# Side-chain requirements of a nanobody against a MarR-type protein

The surface covered by the starting nanobody is mainly one face of a helix in a bacterial HTH marR-type domain-containing protein, together with a nearby strand. The helix is polar at one end and largely hydrophobic at the other.

Target sequence: MKALNIGIMPREQFQRRALLIASGKLKPKRDEPKIWFGSIKSLSQVLSEQNMLLLKLICEHQPETLMELAELSGRHRGNLSRTLKTMERYGIVELKRQRHTIKPIAKASQFTIHYDIHCA

Starting nanobody: EVQLVESGGGVVQPGGSLRLSCAASGFTISDYIMYWYRQAAGIERELIAAILTSGSTYYVDSVKGRFTISRDNSENTMYLQMNSLRAEDTGLYYCARSRFSPGAYSYDGLVGSWGQGTLVTVSS

A model of the two together, with the target as the first chain:
């Protein structure tokens, strides 16, 4: 299971940097974060203590369904589904569709946070 | 399902104008960075214009002052107005979408979705 490198960069700054990369004027380094949040606040809403406990349950118990995960975590199924879809968007979990169920799979168990305040 | 459909390409004389359209479905275009790329024969696709989620625009030097990118959020459509066309503008024009919308972005494969392309030929 891989460490996930996450960066924090203001949204406008990130989009301007993305344009430099798209135009060929900047090449990102291989080890740069692949996923970026616009703020510490937005990162903390995804990497909350409650969500990290949820991820630990997925990693340790490997539930076969969202209902099993709901039972293990004590979370309401609706909130759980929303949280997991958000984590999937960031590459933290995979939601594998099975016949009539969805299996959550942990894709990361370690996180490295890159944040630069750009002191001169 | 995400779809991007370009239209408006054609044959035009040097100095002429064309307006390209990119109709988007399966997502809201104002949530993403939207791009125009072009590809001349034997050359890699090159970015020529972009519009950020804020509405701010970007152009490469070769098209600045001649091309204008815009979007109509009510029609979920992006446009490229091309004026003062030159022979070197001949190529296949693609619209494209960034990989992620608000909240998180990725540099890895900045373009997440491509259209099929529309051909622009500038010749006398």
């Amino acid at each position: 299971m891989k460490a996930l490198n996450i960066g924090i960069m203001p949204r406008e700054q990130f989009q301007r940097r993305a344009l430099l990369i798209a135009s060929g004027k900047l090449k990102p380094k291989r080890d740069e974060p692949k996923i970026w949040f616009g703020s510490i606040k937005s990162l903390s809403q995804v990497l909350s203590e409650q969500n990290m406990l949820l991820l630990k349950l997925i990693c340790e118990h490997q539930p076969e369904t969202l209902m099993e995960l709901a039972e293990l975590s004590g979370r309401h199924r609706g909130n759980l589904s929303r949280t997991l879809k958000t984590m999937e968007r960031y590459g933290i979990v995979e939601l594998k569709r099975q016949r009539h169920t969805i299996k959550p799979i942990a894709k990361a168990s370690q996180f490295t946070i890159h944040y630069d305040i750009h002191c001169a | 399902e995400v779809q991007l459909v370009e239209s408006g390409g054609g044959v035009v004389q040097p100095g002429g104008s064309l307006r390209l359209s990119c109709a988007a479905s399966g997502f809201t275009i104002s949530d993403y960075i939207m791009y125009w790329y072009r590809q001349a024969a034997g050359i890699e696709r090159e970015l020529i214009a972009a519009i950020l989620t804020s509405g701010s625009t970007y152009y490469v030097d070769s098209v600045k002052g001649r091309f204008t990118i815009s979007r109509d959020n009510s029609e979920n459509t992006m446009y490229l107005q091309m004026n003062s066309l030159r022979a070197e503008d001949t190529g296949l024009y693609y619209c494209a979408r960034s990989r992620f919308s608000p909240g998180a972005y990725s540099y890895d494969g900045l373009v997440g979705s491509w259209g099929q392309g529309t051909l622009v030929t500038v010749s006398s």

Each chain is numbered sequentially, without an antibody numbering scheme. The binder's CDR2 loop lies over target Gln15 and Leu19, while CDR3 reaches target Phe14 and Trp36. All structures and binding effects described here come from computation rather than experiment. Each mutant is made from the current lead, the best design so far.

## L52D, Y58R and Y107F

Per the model, L52D, Y58R and Y107F together probably impair recognition of the target. In the starting design, binder Leu52 and Tyr58 cover target Leu19, and binder Tyr107 hydrogen-bonds to target Arg17. The mutant cannot be placed reliably, so any explanation is tentative: two charges arrive beside a hydrophobic patch, and phenylalanine lacks tyrosine's hydroxyl.

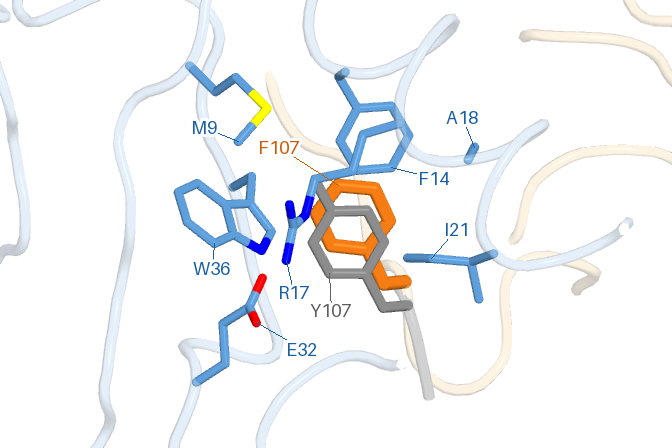
Y107F, with the old side chain gray, the new one orange, and target residues including Phe14, Arg17 and Trp36 blue. These views use one predicted model apiece and draw its polar contacts as dashes; the text counts only contacts that most of the models share.

## D31N

In short, D31N likely makes no difference to predicted binding. Neither aspartate nor asparagine at this CDR1 position keeps a steady contact with the target, which may explain why the charge matters little. The starting design remains the lead.

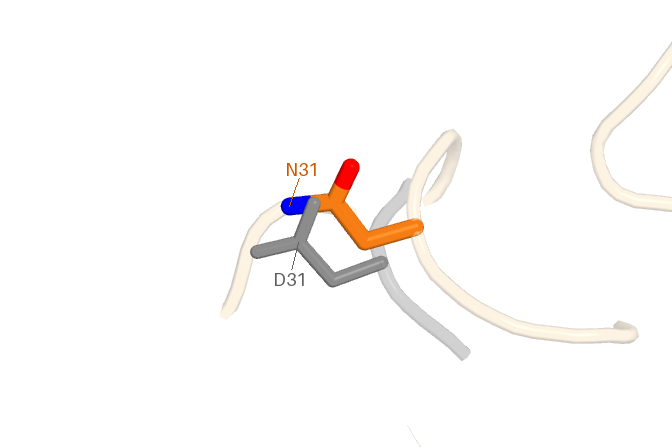
D31N, with no target residue near enough to draw.

## I33A and Y107W

In silico, the affinity of the I33A/Y107W mutant improves over the current lead, which it replaces. Binder Ala33 still touches target Gln15. The larger ring of binder Trp107 keeps target Ile21 but moves toward target Pro28, Glu32, Pro33 and Lys34. Elsewhere, binder Tyr35 and Ala50 reach target Leu19, and binder Ser56 hydrogen-bonds to target Glu12. The nanobody may sit closer to the helix, though neither mutation can be credited alone.

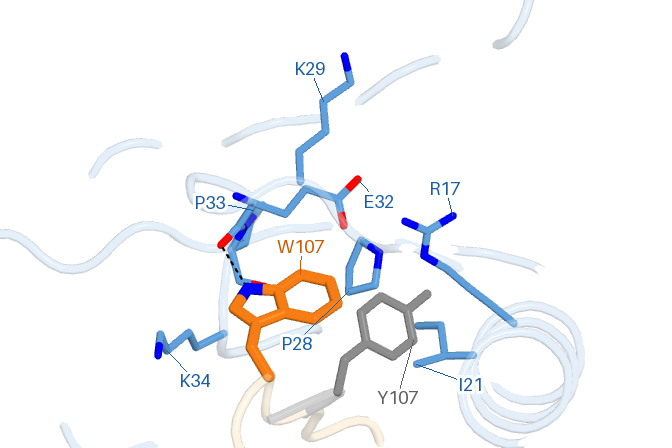
Y107W near target Ile21, Pro28 and Lys34, with the old binder laid onto the new pose.

## L52F, S56M and G103F

The L52F/S56M/G103F mutant seems, by prediction, to bind far less strongly than the current lead, and is set aside. In the lead, binder Leu52 rests against target Gln15 and Arg16, binder Ser56 bonds to target Glu12, and binder Gly103 grazes target Trp36 and Phe37. No dependable pose emerges for the mutant, whose three bulkier side chains may crowd the interface.

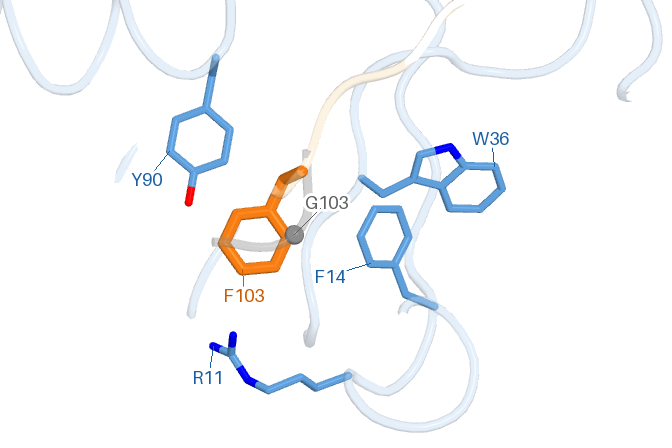
G103F near target Arg11, Phe14, Trp36 and Tyr90.

## S98E, A104V and Y105G

The combination of S98E, A104V and Y105G merits attention because it improves predicted binding. Where binder Ser98 had no stable partner, Glu98 forms a salt bridge with target Arg11 and a hydrogen bond to target Gln15. Binder Ala104 only skimmed target Trp36, whereas Val104 lies against target Tyr90. These gains plausibly outweigh the loss of binder Tyr105 from target Phe14 and Trp36. All three mutations are carried forward.

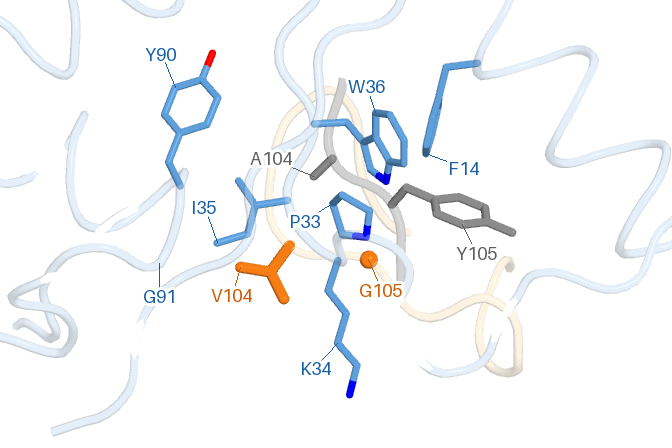
Y105G and A104V near target Phe14, Lys34, Trp36 and Tyr90.

## S54G, E98R and W107L

Compared with the current lead, the binder carrying S54G, E98R and W107L shows a large loss of predicted affinity and is dropped. Its placement is uncertain, but the lead's contacts suggest reasons. Arginine at binder position 98 could repel target Arg11, and glycine lacks the hydroxyl that binder Ser54 offers target Glu12. Leucine may also underfill the site of binder Trp107, which now spans target Phe14, Arg17, Ala18, Ile21 and Trp36.

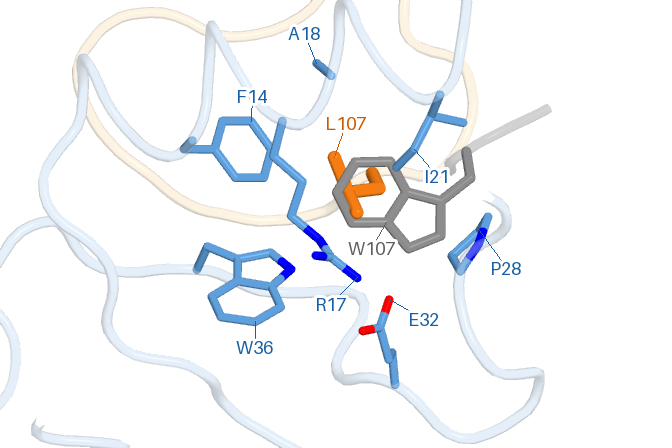
W107L near target Phe14, Ile21 and Trp36, with the mutant laid onto the earlier design's pose.

## T53V and Y58L

According to the model, T53V with Y58L probably weakens recognition, so the lead stands. Valine resembles binder Thr53 in shape but loses its hydrogen bond to target Gln15. Binder Leu58 touches target Leu19 as the tyrosine did, making the missing bond the more evident candidate, although the two mutations are not separated.

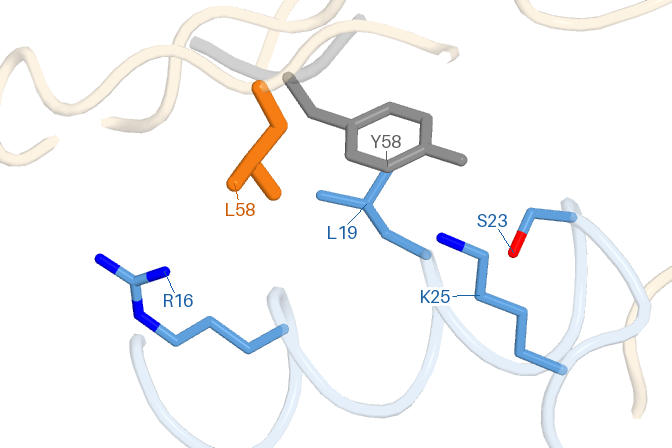
Y58L near target Arg16, Leu19, Ser23 and Lys25.

## L52T, Y58N and G103I

In brief, L52T, Y58N and G103I are expected to give far worse binding, and none is kept. Binder Thr52 gains a hydrogen bond to target Glu12 but gives up leucine's contacts with target Arg16 and Leu19. Binder Asn58 still meets target Leu19, and binder Ile103, like the glycine before it, hardly reaches the target. Small polar groups probably make a poor cover for that leucine.

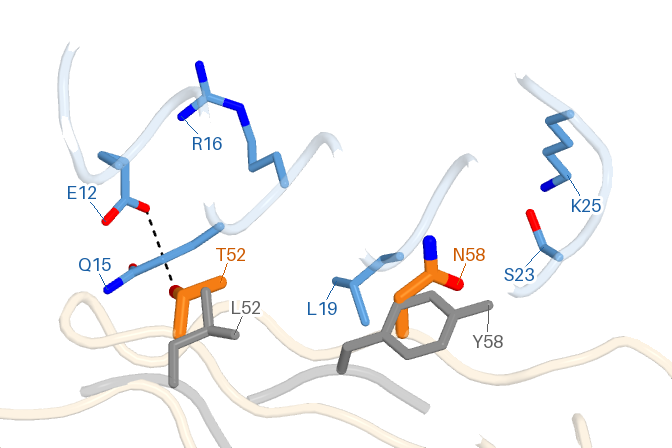
L52T and Y58N near target Glu12, Gln15, Arg16 and Leu19.

## S54K and W107V

The computed affinity of the S54K/W107V mutant declines relative to the current lead, which stays in place. Binder Lys54 turns serine's hydrogen bond with target Glu12 into a salt bridge. Binder Val107, however, retains only target Phe14 and Trp36, losing Arg17, Ala18 and Ile21. The new charge pair apparently cannot repay the lost packing.

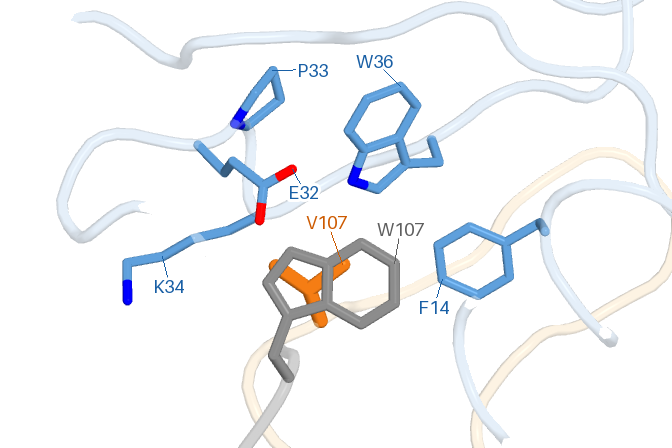
W107V near target Phe14, Lys34 and Trp36, with the old binder laid onto the new pose.

## T53E, S54K and S56F

As modelled, the T53E/S54K/S56F mutant appears to bind less strongly than the current lead, and is not retained. The three original CDR2 residues hydrogen-bond to target Gln15, Glu12 and Arg16. In their place, binder Glu53 pairs with target Arg11, binder Lys54 merely brushes target Glu12, and binder Phe56 leans on target Arg16. One salt bridge and some packing seem a poor exchange for that network.

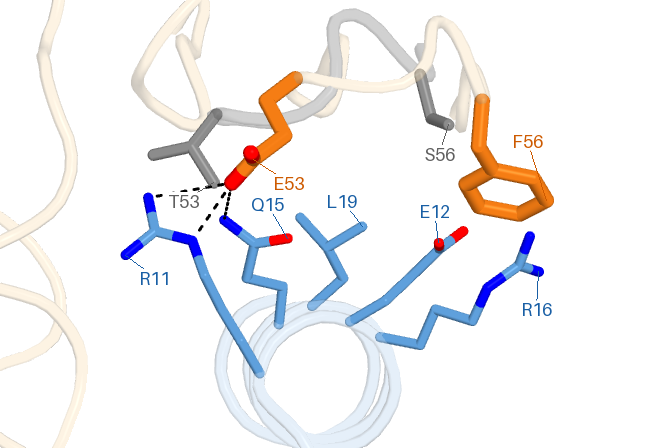
T53E and S56F near target Arg11, Glu12, Gln15 and Arg16.

## G105D

G105D merits attention because it strengthens predicted binding, giving a new lead. Binder Gly105 scarcely touched target Lys34, whereas Asp105 makes a backbone-to-backbone hydrogen bond with target Gly38 and also bonds to target Ser42. The pose shifts, bringing binder Phe100 onto target Arg11 and binder Leu47 onto target Ala22 at the cost of two CDR2 hydrogen bonds. This single mutation accounts for the gain, perhaps by anchoring CDR3 at the end of the strand.

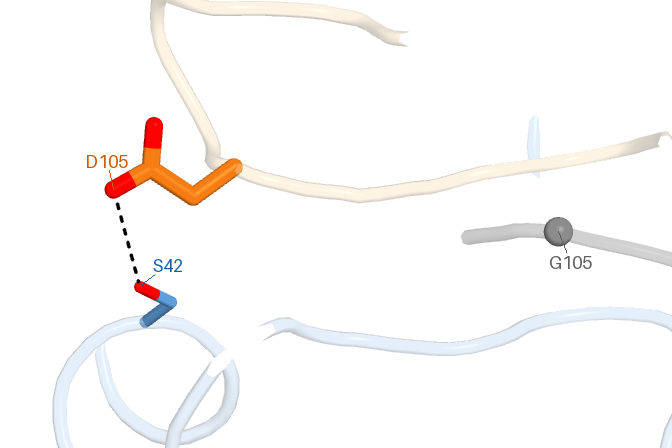
G105D beside target Ser42, with the old binder laid onto the new pose.

## D31N, Y58H and S101D

Relative to the current lead, the binder carrying D31N, Y58H and S101D shows a gain in predicted affinity, and all three are adopted. Binder Asn31 preserves a backbone hydrogen bond to target Arg11, and binder His58 stays on target Leu19. Binder Asp101 converts serine's hydrogen bond with target Arg89 into a salt bridge. That pairing is a plausible source of the gain, but D31N was neutral only in an earlier background and Y58H is never tested alone.

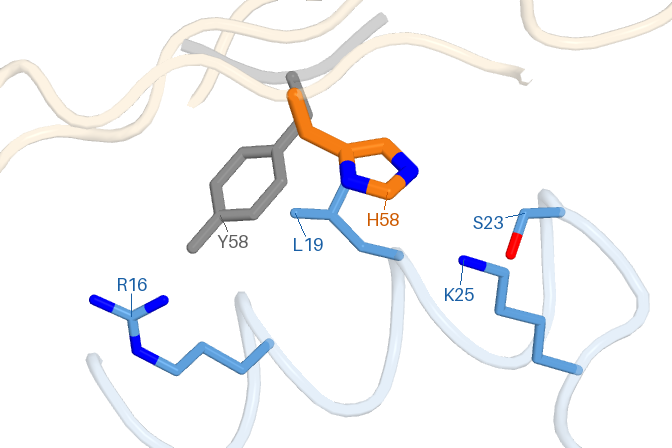
Y58H near target Arg16, Leu19, Ser23 and Lys25.

## Y35W, S54G and S106K

Per the model, Y35W, S54G and S106K probably impair recognition severely, leaving the lead unchanged. Unlike the tyrosine, binder Trp35 only grazes target Leu19, which also loses binder Ala50. Binder Lys106 reaches target Ile35 and the backbone of target Arg89, but forfeits serine's contact with target Phe37 and hydrogen bond to target Tyr90. Both sites may be too snug for larger residues. Binder position 54 has no lasting contact in either form.

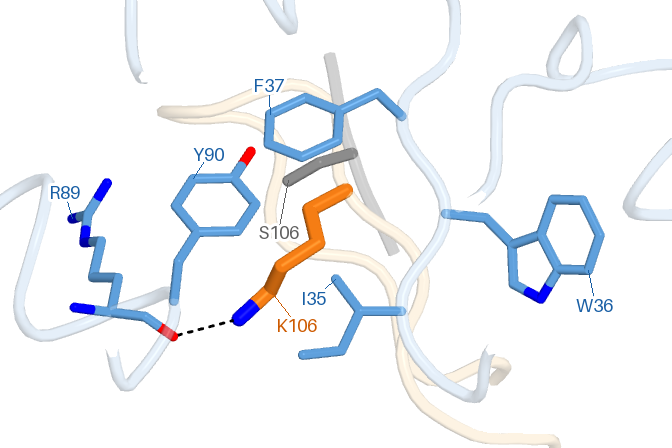
S106K near target Ile35, Phe37, Arg89 and Tyr90.

## V104A, D105Y and G109N

Put briefly, V104A, D105Y and G109N give far worse predicted binding and are discarded. In a shifted pose, binder Tyr105 engages target Arg11, Phe14 and Trp36, abandoning aspartate's bonds to target Gly38 and Ser42. It may compete with binder Trp107, which occupies that same site in the lead. Binder Ala104 still contacts target Tyr90, and binder Asn109 loses glycine's faint contacts.

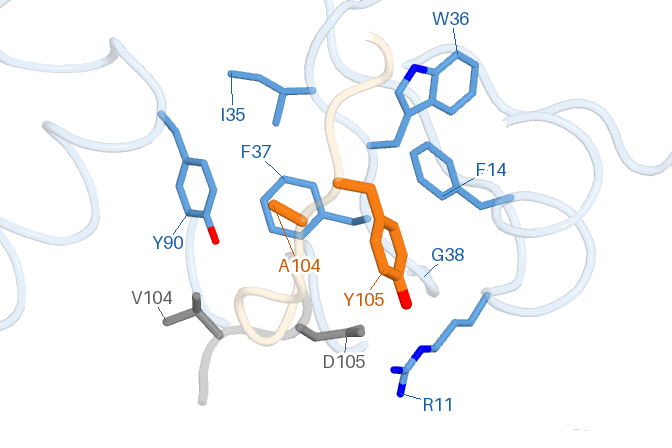
D105Y and V104A near target Arg11, Phe14, Trp36 and Tyr90, with the old binder laid onto the new pose.

## S54G and W107L

In silico, the affinity of the S54G/W107L mutant falls far below that of the current lead, which is retained. Binder Trp107 lies against target Arg11, Phe14, Trp36, Phe37 and Gly38, pairing its backbone with that of target Trp36. Binder Leu107 reaches only target Pro28, the pose moves, and binder Asp105 loses its backbone bond. Since binder position 54 has no steady partner, the missing tryptophan is the likelier cause.

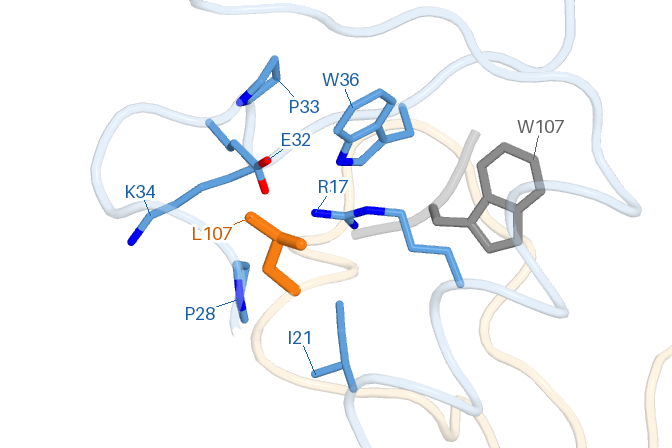
W107L near target Ile21, Pro28 and Trp36, with the old binder laid onto the new pose.

## H58Y, D105Y and W107L

The H58Y/D105Y/W107L mutant is predicted to bind far less strongly than the current lead. Binder Tyr58 keeps histidine's contact with target Leu19. As the pose shifts, binder Tyr105 settles on target Phe14 and Trp36, and binder Leu107 on target Phe14 and Ile21. Both positions lose their backbone hydrogen bonds, which hydrophobic contact apparently does not replace.

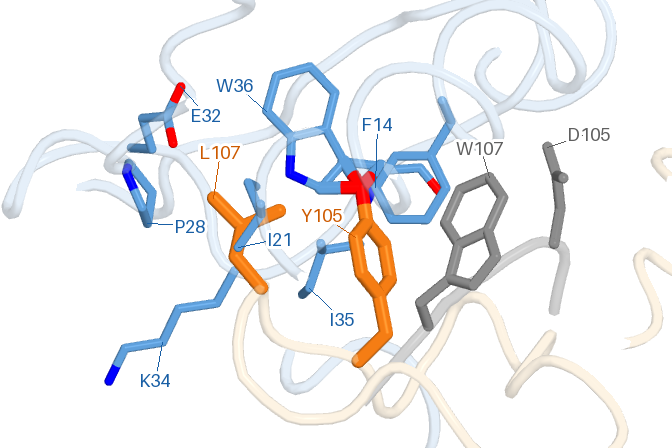
W107L and D105Y near target Phe14, Ile21 and Trp36, with the old binder laid onto the new pose.

## What the target asks of a binder

The best design carries D31N, I33A, Y58H, S98E, S101D, A104V, Y105D and Y107W. It is predicted to bind far better than the starting nanobody, with moderate confidence in the modelled interface.

Final sequence: EVQLVESGGGVVQPGGSLRLSCAASGFTISNYAMYWYRQAAGIERELIAAILTSGSTHYVDSVKGRFTISRDNSENTMYLQMNSLRAEDTGLYYCARERFDPGVDSWDGLVGSWGQGTLVTVSS

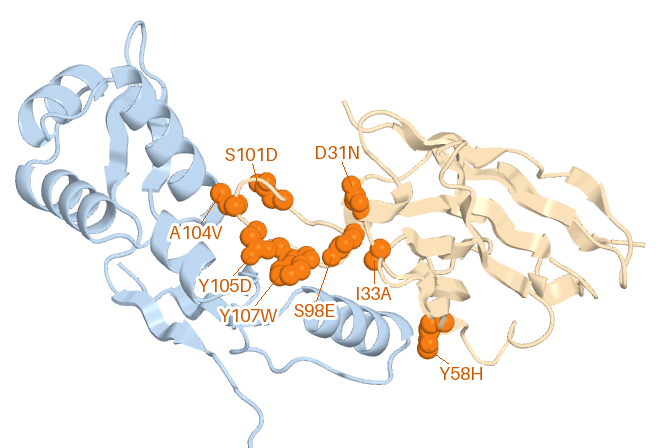
The final complex, with the target pale blue, the binder pale orange, and side chains that differ from the start as orange spheres.

The predictions favor a CDR3 with tryptophan at 107, against target Phe14 and Trp36, and aspartate at 105, bonded to target Gly38 and Ser42. They also favor acidic residues at binder positions 98 and 101, facing target Arg11 and Arg89, and small hydroxyl residues at binder positions 53 and 106, facing target Gln15 and Tyr90. Target Leu19 is well covered by binder Tyr35, Ala50, Leu52 and a ring at 58.

Designs fare worse with aliphatic residues at binder position 107, polar residues at 52, arginine at 98, extra bulk at 35, 103 or 106, or tyrosine restored at 105. Only the gain from aspartate over glycine at 105 is isolated by a single mutation, so the other preferences remain inferences from combined changes.